Mutational Analysis of a Minibinder Against a Leucobacter Tail Terminator

The target was a tail terminator protein from Leucobacter, or possibly one domain of it.

Target sequence: MSEFDAVRSLLADQPMLSGRVKDTAVTDRGEVVRDNYVVLFGAGPDELDDARYGSIPRPESDAEFEFPGRAVGTDPEAVRLILHAVRQVVGRKPLVAGRRCDPVVVDFDSVKVDNSVSPPLYFSDFWVRFWSRRA

Starting binder, 68 residues in three helices: GPEERARRLRILRRALIINFFAQKAKDRGDPDAAEFWTAWYREFLRENGLPHLSVEDLRRLVEELEAQ

Predicted structure:
Amino acid sequence: MSEFDAVRSLLADQPMLSGRVKDTAVTDRGEVVRDNYVVLFGAGPDELDDARYGSIPRPESDAEFEFPGRAVGTDPEAVRLILHAVRQVVGRKPLVAGRRCDPVVVDFDSVKVDNSVSPPLYFSDFWVRFWSRRA
Amino acid sequence: GPEERARRLRILRRALIINFFAQKAKDRGDPDAAEFWTAWYREFLRENGLPHLSVEDLRRLVEELEAQ
Repeated sequence: MSEFDAVRSLLADQPMLSGRVKDTAVTDRGEVVRDNYVVLFGAGPDELDDARYGSIPRPESDAEFEFPGRAVGTDPEAVRLILHAVRQVVGRKPLVAGRRCDPVVVDFDSVKVDNSVSPPLYFSDFWVRFWSRRA
Repeated sequence: GPEERARRLRILRRALIINFFAQKAKDRGDPDAAEFWTAWYREFLRENGLPHLSVEDLRRLVEELEAQ
């Protein structure tokens, strides 16, 4: 189980987010899904490409992870409810075999509107970050 | 100072992450995903007061800040 899978599990364990954690921003090609959900995006450069950045291999070092996410809703209040559930993950430790993870921190952006669809959808970007340390 | 340096590093590293996903989408031939990530990248730079930056520019700036 990766750091990403562990964070996805923390989100999916929230009752409000049950069945609402997705792995893609666009779920139906050519059609936007009108629903209230959260998406967490996979590994960033720090996770996938330590050698290109000159980092010590992850099993032998501490590494900071940052996963972008997006809360989507049919109105701003729906997005705020989703963000409230995401906030409940703050302070929890991802469970990753062979690692000692610090409690997660989540940085939230403001709620924005996607006017490229009608009626508009609303969203807020957030970032889940934490250190995964040697055990 | 150290706090401002940390803030600037976080912004630059997040820019690298968004750009990385855009490049992955382009590399796998997914133009819809590529457009999604490119739009996010453009807006992220604008919101943080940054000009257009290549991945080489971002890496160089990160390295410079880390050397301080």

The target site centred on strands bearing Phe41, Pro68 and Trp127, bordered by charged residues such as Glu66, Asp107 and Asp125, with loops and helical segments nearby. All structures and effects described here are computed predictions, untested by experiment. Each variant was made from, and compared with, the best design so far, called the reference.

1. Binder Glu47, in helix 2, was mutated to Tyr. It had formed a salt bridge with target Lys112 while lying near the like-charged Asp109. Predicted affinity fell, and the starting design remained the reference. The tyrosine packed against Lys112, and binder Phe21 and Lys24 gained contacts, but these apparently did not repay the lost charge pair.

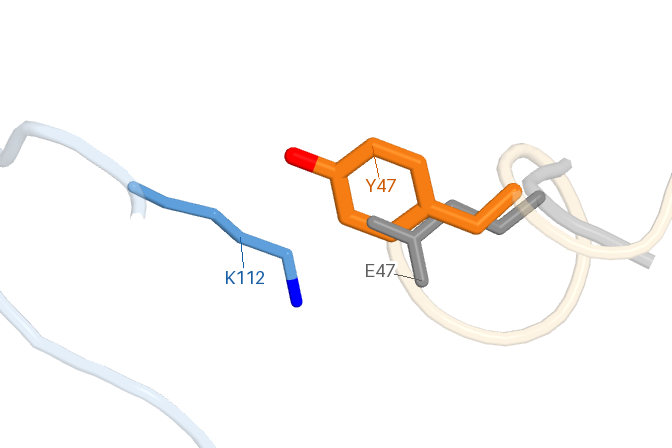
Binder Glu47 to Tyr beside target Lys112, with the old side chain gray, the new one orange and the target blue. These views use one predicted model apiece and draw its polar contacts as dashes; only those that persist from model to model count as bonds in the text.

2. Binder Arg14 was mutated to Ile, Phe36 to Pro and Trp40 to Glu. Arg14, in helix 1, had paired with target Glu66 and Asp107 and lain against Trp127. From helix 2, Phe36 had touched target Ala25, Phe41 and Arg70, and Trp40 had covered Phe41, Pro68 and Asp125. Predicted affinity dropped sharply, and the variant was discarded. No reliable complex emerged, perhaps because two aromatic rings and the arginine's salt bridges disappeared together.

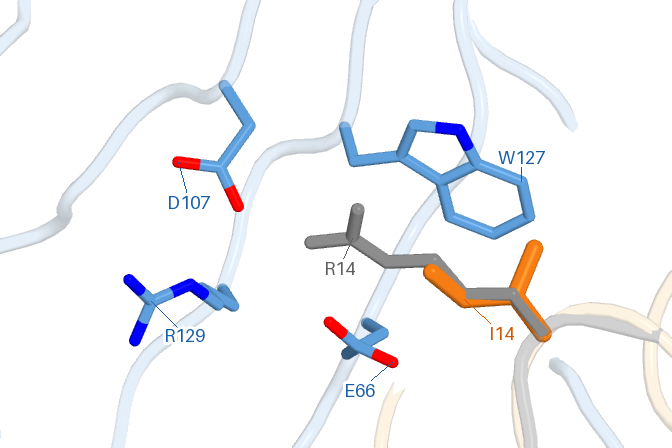
Arg14 to Ile, overlaid on the reference pose, with target Glu66, Asp107, Trp127 and Arg129.

3. In binder helix 1, Ile18 became Lys, Phe20 became Met and Phe21 became Trp. Ile18 had rested on target Trp127 and Phe21 on Gly42 and Pro68, while Phe20 had no stable partner. The combination was predicted to be very harmful and was dropped. The binder's placement became uncertain; a charge beside Trp127 or excess bulk near Pro68 could be responsible.

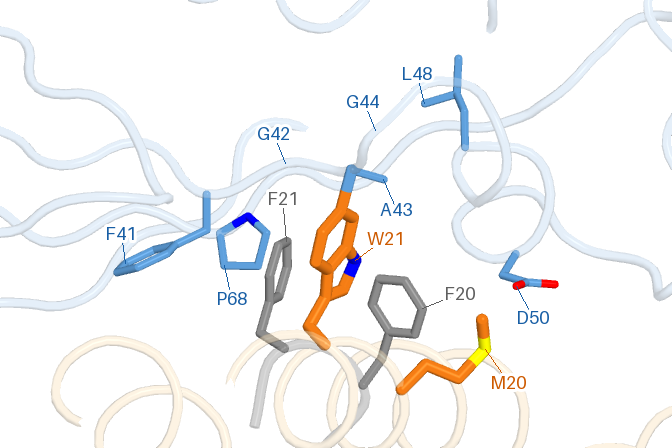
Phe21 to Trp and Phe20 to Met, near target Phe41, Gly42, Asp50 and Pro68.

4. Binder Phe21, the partner of target Gly42 and Pro68, was mutated to Lys, along with Asn48 to Gln and Leu61 to Ala, both without steady target contacts. Predicted affinity fell steeply, leaving the reference unchanged. The variant had no dependable binding mode. The lysine was the likeliest cause, since burying a charge against a nonpolar surface is costly.

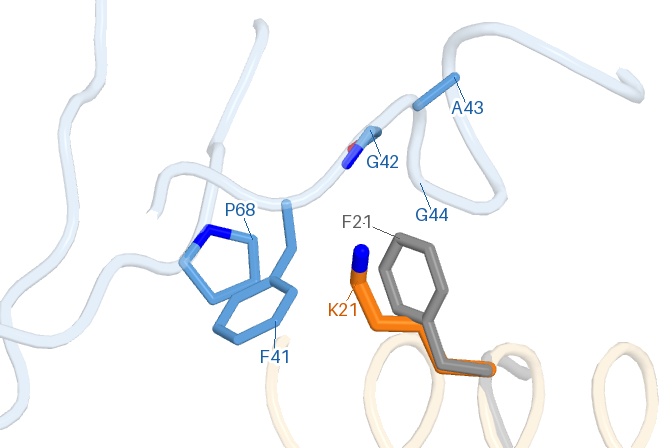
Phe21 to Lys, overlaid on the reference pose, near target Phe41, Gly42 and Pro68.

5. Binder Arg14 to Ile and Phe36 to Pro were combined with Trp40 to Arg, altering the residues that met target Glu66, Asp107 and the Phe41 region. These mutations were expected to reduce affinity greatly and were not kept. The complex was again ill defined, so reversing the charge introduced at position 40 offered no rescue. Proline may also have distorted helix 2.

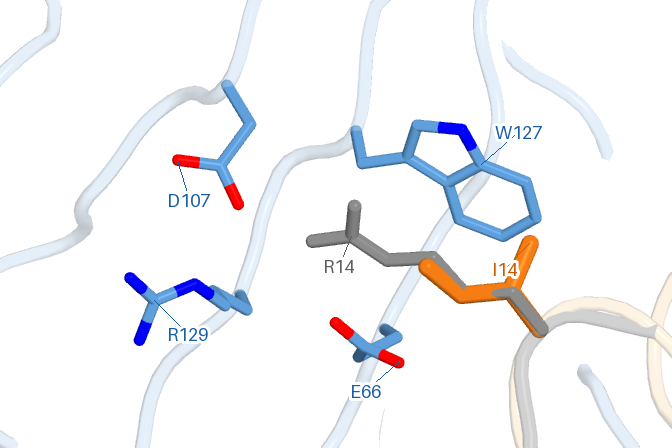
Arg14 to Ile, set on the reference pose, facing target Glu66, Asp107, Trp127 and Arg129.

6. Binder Ile17, which lay against target Pro68 and Trp127, was mutated to Gly. This single mutation was predicted to be severely harmful and was rejected. No convincing docking remained. Glycine probably left a hole in the hydrophobic contact, and its flexibility may have weakened helix 1.

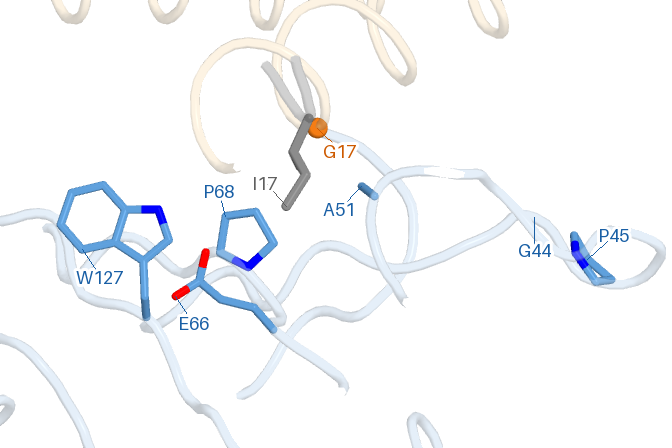
Ile17 to Gly, near target Ala51, Glu66, Pro68 and Trp127.

7. Binder Asp32, in helix 2 and without a stable target contact, was mutated to His. Predicted affinity rose greatly, and this variant became the reference. The histidine lay against Arg29 and Gly30 in a target loop. Its ring probably extended the interface by offering a flat surface that the short, charged aspartate lacked.

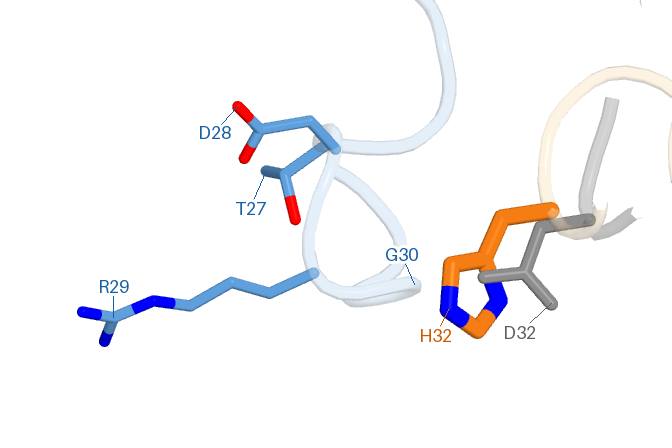
Asp32 to His beside the target loop of Thr27, Asp28, Arg29 and Gly30.

8. Binder Lys24 was mutated to Arg, His32 to Glu and Trp40 to Lys. In the reference, Lys24 touched target Asp46, His32 met the loop, and Trp40 combined broad packing with a hydrogen bond to Asp125. Predicted affinity fell heavily, and the variant was set aside. It could not be positioned with confidence. Losing the two rings seems a likelier explanation than the conservative change at position 24.

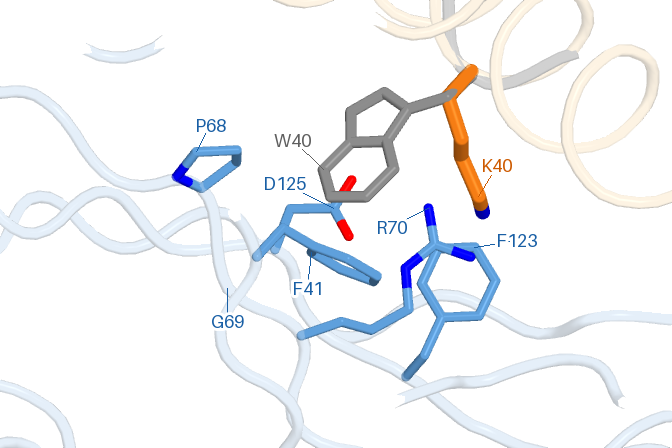
Trp40 to Lys, overlaid on the reference pose, with target Phe41, Pro68, Arg70 and Asp125.

9. Binder Phe21 became Met, His32 became Ile and Phe36 became Glu. Phe21 had contacted target Phe41, Glu47 and Pro68; His32, the loop; and Phe36, Ala25, Val26, Phe41 and Arg70. The set was expected to reduce affinity markedly and was not retained. No trustworthy complex formed in the model. A carboxylate would suit the largely nonpolar surroundings of position 36 poorly, although its effect was not isolated.

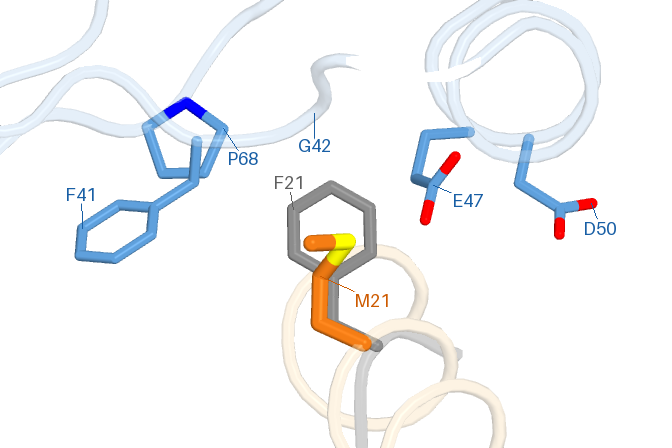
Phe21 to Met, near target Phe41, Gly42, Glu47 and Pro68.

10. Binder Arg14 to His and Phe36 to Trp accompanied Phe21 to Met. The original residues had met the target's Glu66 and Asp107, its Ala25 and Val26, and its Phe41 and Pro68, respectively. A large fall in affinity was predicted, so the reference stood. The binding geometry was unresolved. Histidine, shorter and mostly neutral, probably could not replace the arginine's salt bridges, and tryptophan may have crowded position 36.

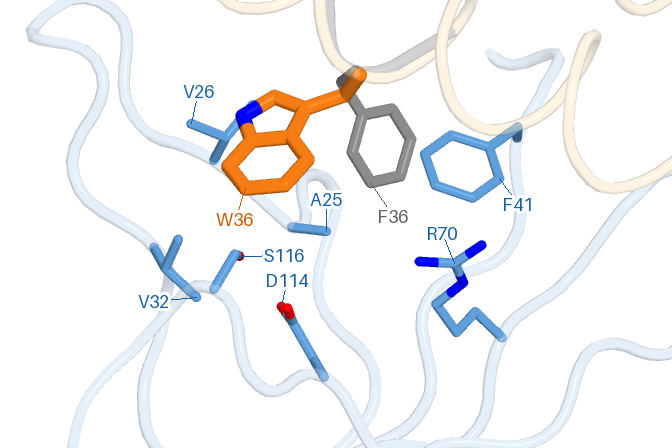
Phe36 to Trp, overlaid on the reference pose, among target Ala25, Val26, Phe41 and Arg70.

11. Binder Ile18, which rested on target Trp127, was mutated to Asp. Predicted affinity dropped sharply, and the isoleucine was retained. The model no longer placed the binder reliably. Together with the lysine in variant 3, this suggested that a nonpolar side chain suits the face of Trp127 better than a charged one.

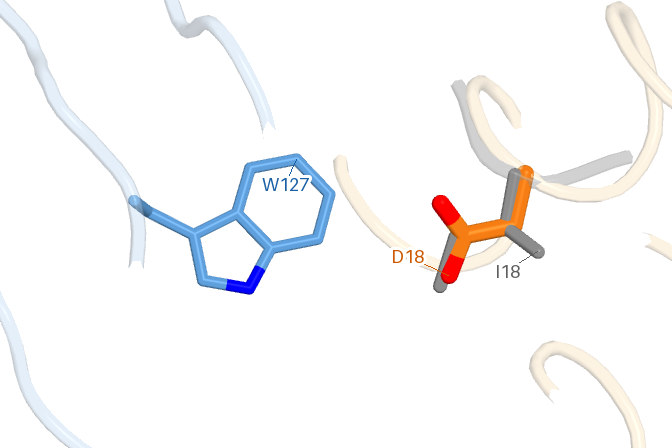
Ile18 to Asp, overlaid on the reference pose, beside target Trp127.

12. Binder Arg13 was mutated to Lys, Trp40 to Met and Glu66 to Tyr. Arg13 had touched target Tyr53, Trp40 had spanned Phe41, Pro68, Arg70 and Asp125, and the binder's Glu66, in helix 3, had no steady partner. The variant was predicted to be harmful and was not adopted. Lys13 still met Tyr53 and Tyr66 found no lasting contact, while Met40 only grazed Arg70 and Asp125. Loss of the tryptophan's broad ring and hydrogen bond was the probable cause.

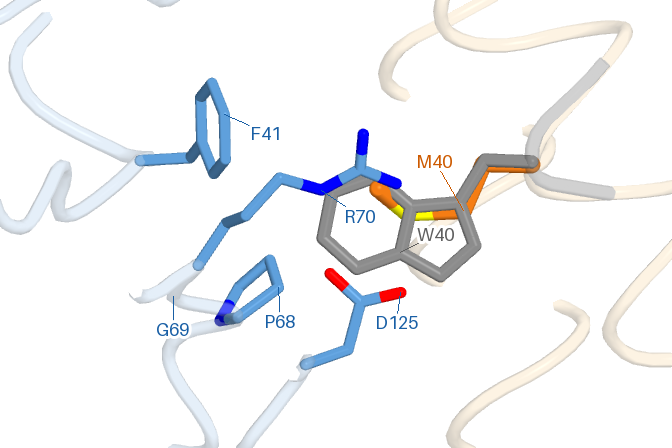
Trp40 to Met, with target Phe41, Pro68, Arg70 and Asp125.

13. Binder Glu43, in helix 2, and Glu56, in helix 3, were each mutated to Ser, and Leu61 to Ala. None had consistently touched the target. The mutations were expected to enhance affinity, and all three entered the reference. The new residues made no steady contacts either, so contacts did not explain the gain. Removing two negative charges might have eased the approach to an acid-rich site.

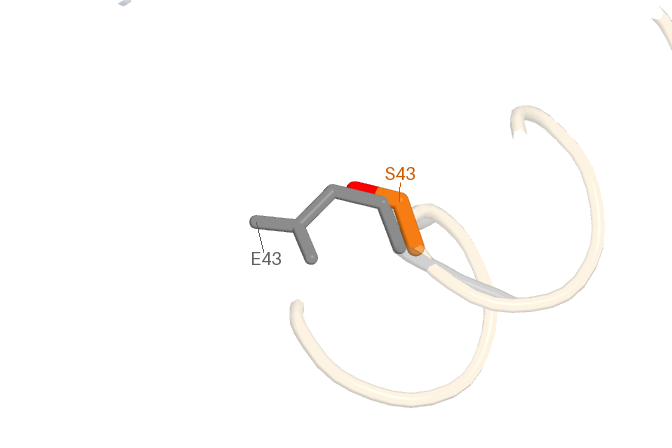
Glu43 to Ser, with no target residue close enough to be drawn.

14. Binder Ile17 became Phe, Phe21 became Met and Trp37 became Phe. Ile17 had contacted target Pro68 and Trp127; Phe21, Phe41, Gly42, Glu47 and Pro68; and Trp37, Phe41 and Pro68. Predicted affinity rose, giving a new reference. Phe17 reached target Glu47, Asp50 and Ala51 as well as Pro68, Met21 kept Phe41 and Pro68, and Phe37 kept Phe41. Binder Phe20 gained contact with target Glu47, although Arg10 lost its salt bridges and Trp40 left Arg70. The smaller residues may have made room for Phe17, but no mutation could be credited alone. Methionine at position 21, also present in variants 9 and 10, was evidently acceptable in this setting.

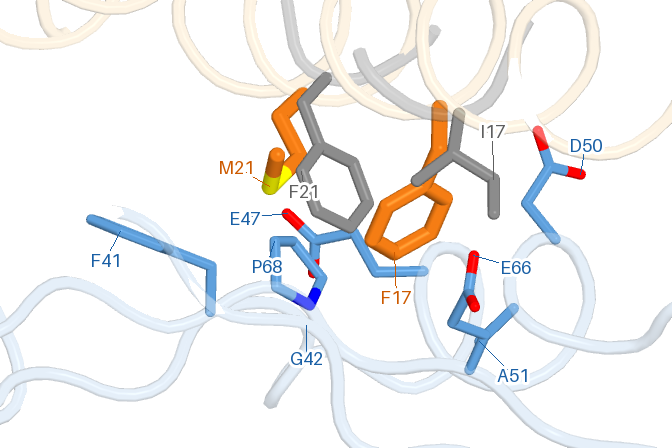
Ile17 to Phe and Phe21 to Met, with target Phe41, Glu47, Asp50, Ala51 and Pro68.

15. Binder Arg14 was mutated to Trp, and Phe37 and Trp40 each to Tyr. Arg14 had paired with target Glu66 and Asp107, both aromatic residues had touched Phe41, and Trp40 had hydrogen-bonded to Asp125. The combination was predicted to be strongly harmful and was discarded. No well-supported complex remained. Aromatic character alone seemed insufficient, perhaps because tryptophan cannot balance the acids facing position 14.

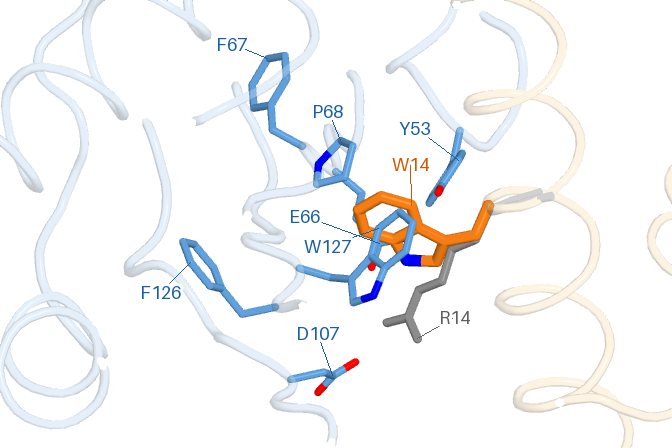
Arg14 to Trp, overlaid on the reference pose, with target Glu66, Pro68, Asp107 and Trp127.

16. Binder Phe20 was mutated to Pro, and Met21 and Trp40 each to Glu. Phe20 had lain along target Asp46, Glu47 and Asp50, while the other two shared Phe41 and Pro68. Predicted affinity fell steeply, and the reference was kept. The binder lost its defined placement, plausibly because proline disrupted helix 1 and two carboxylates faced the hydrophobic patch.

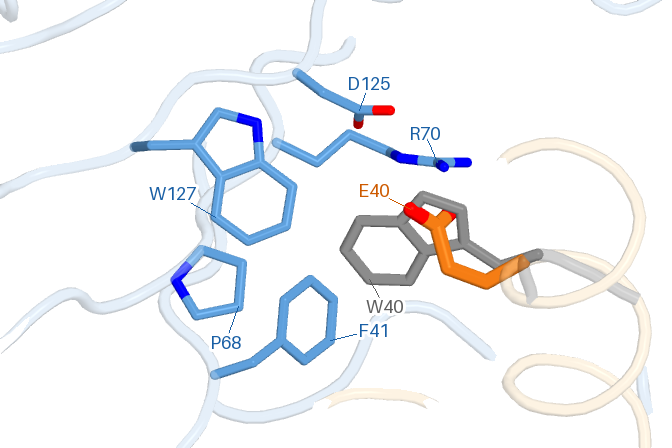
Trp40 to Glu, overlaid on the reference pose, with target Phe41, Pro68, Asp125 and Trp127.

The best design was variant 14, with a confidently modelled interface and a predicted affinity far above that of the starting binder.

Final sequence: GPEERARRLRILRRALFINFMAQKAKDRGDPHAAEFFTAWYRSFLRENGLPHLSVSDLRRAVEELEAQ

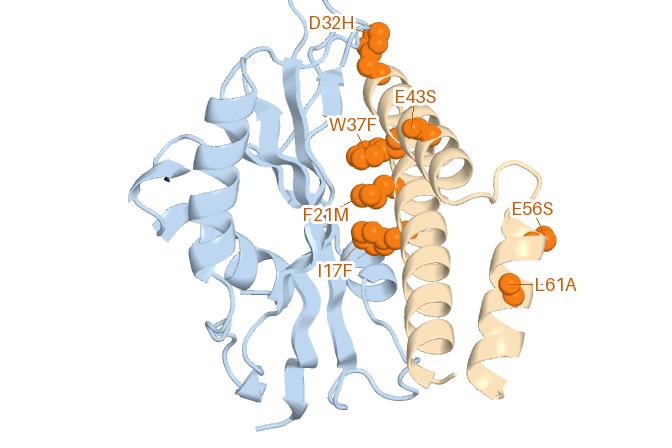
The final complex, with the target pale blue, the binder pale orange and side chains that differ from the start shown as orange spheres.

For this target, the predictions favored a continuous hydrophobic surface over Phe41, Pro68 and Trp127, supplied by binder Phe17, Ile18, Met21, Phe36, Phe37, Trp40 and Phe44. Single mutations supported a substantial side chain at binder position 17, a nonpolar one at 18, histidine at 32 against the target loop, and glutamate at 47 opposite target Lys112. Evidence from combined mutations also favored keeping Arg14 for target Glu66 and Asp107, and Trp40 for its packing and its hydrogen bond to Asp125. At the rim, binder Lys24 and Arg28 paired with target Asp46 and Glu47. The predictions argued against charges in the hydrophobic patch, glycine at position 17 and, less directly, proline within the contacting helices.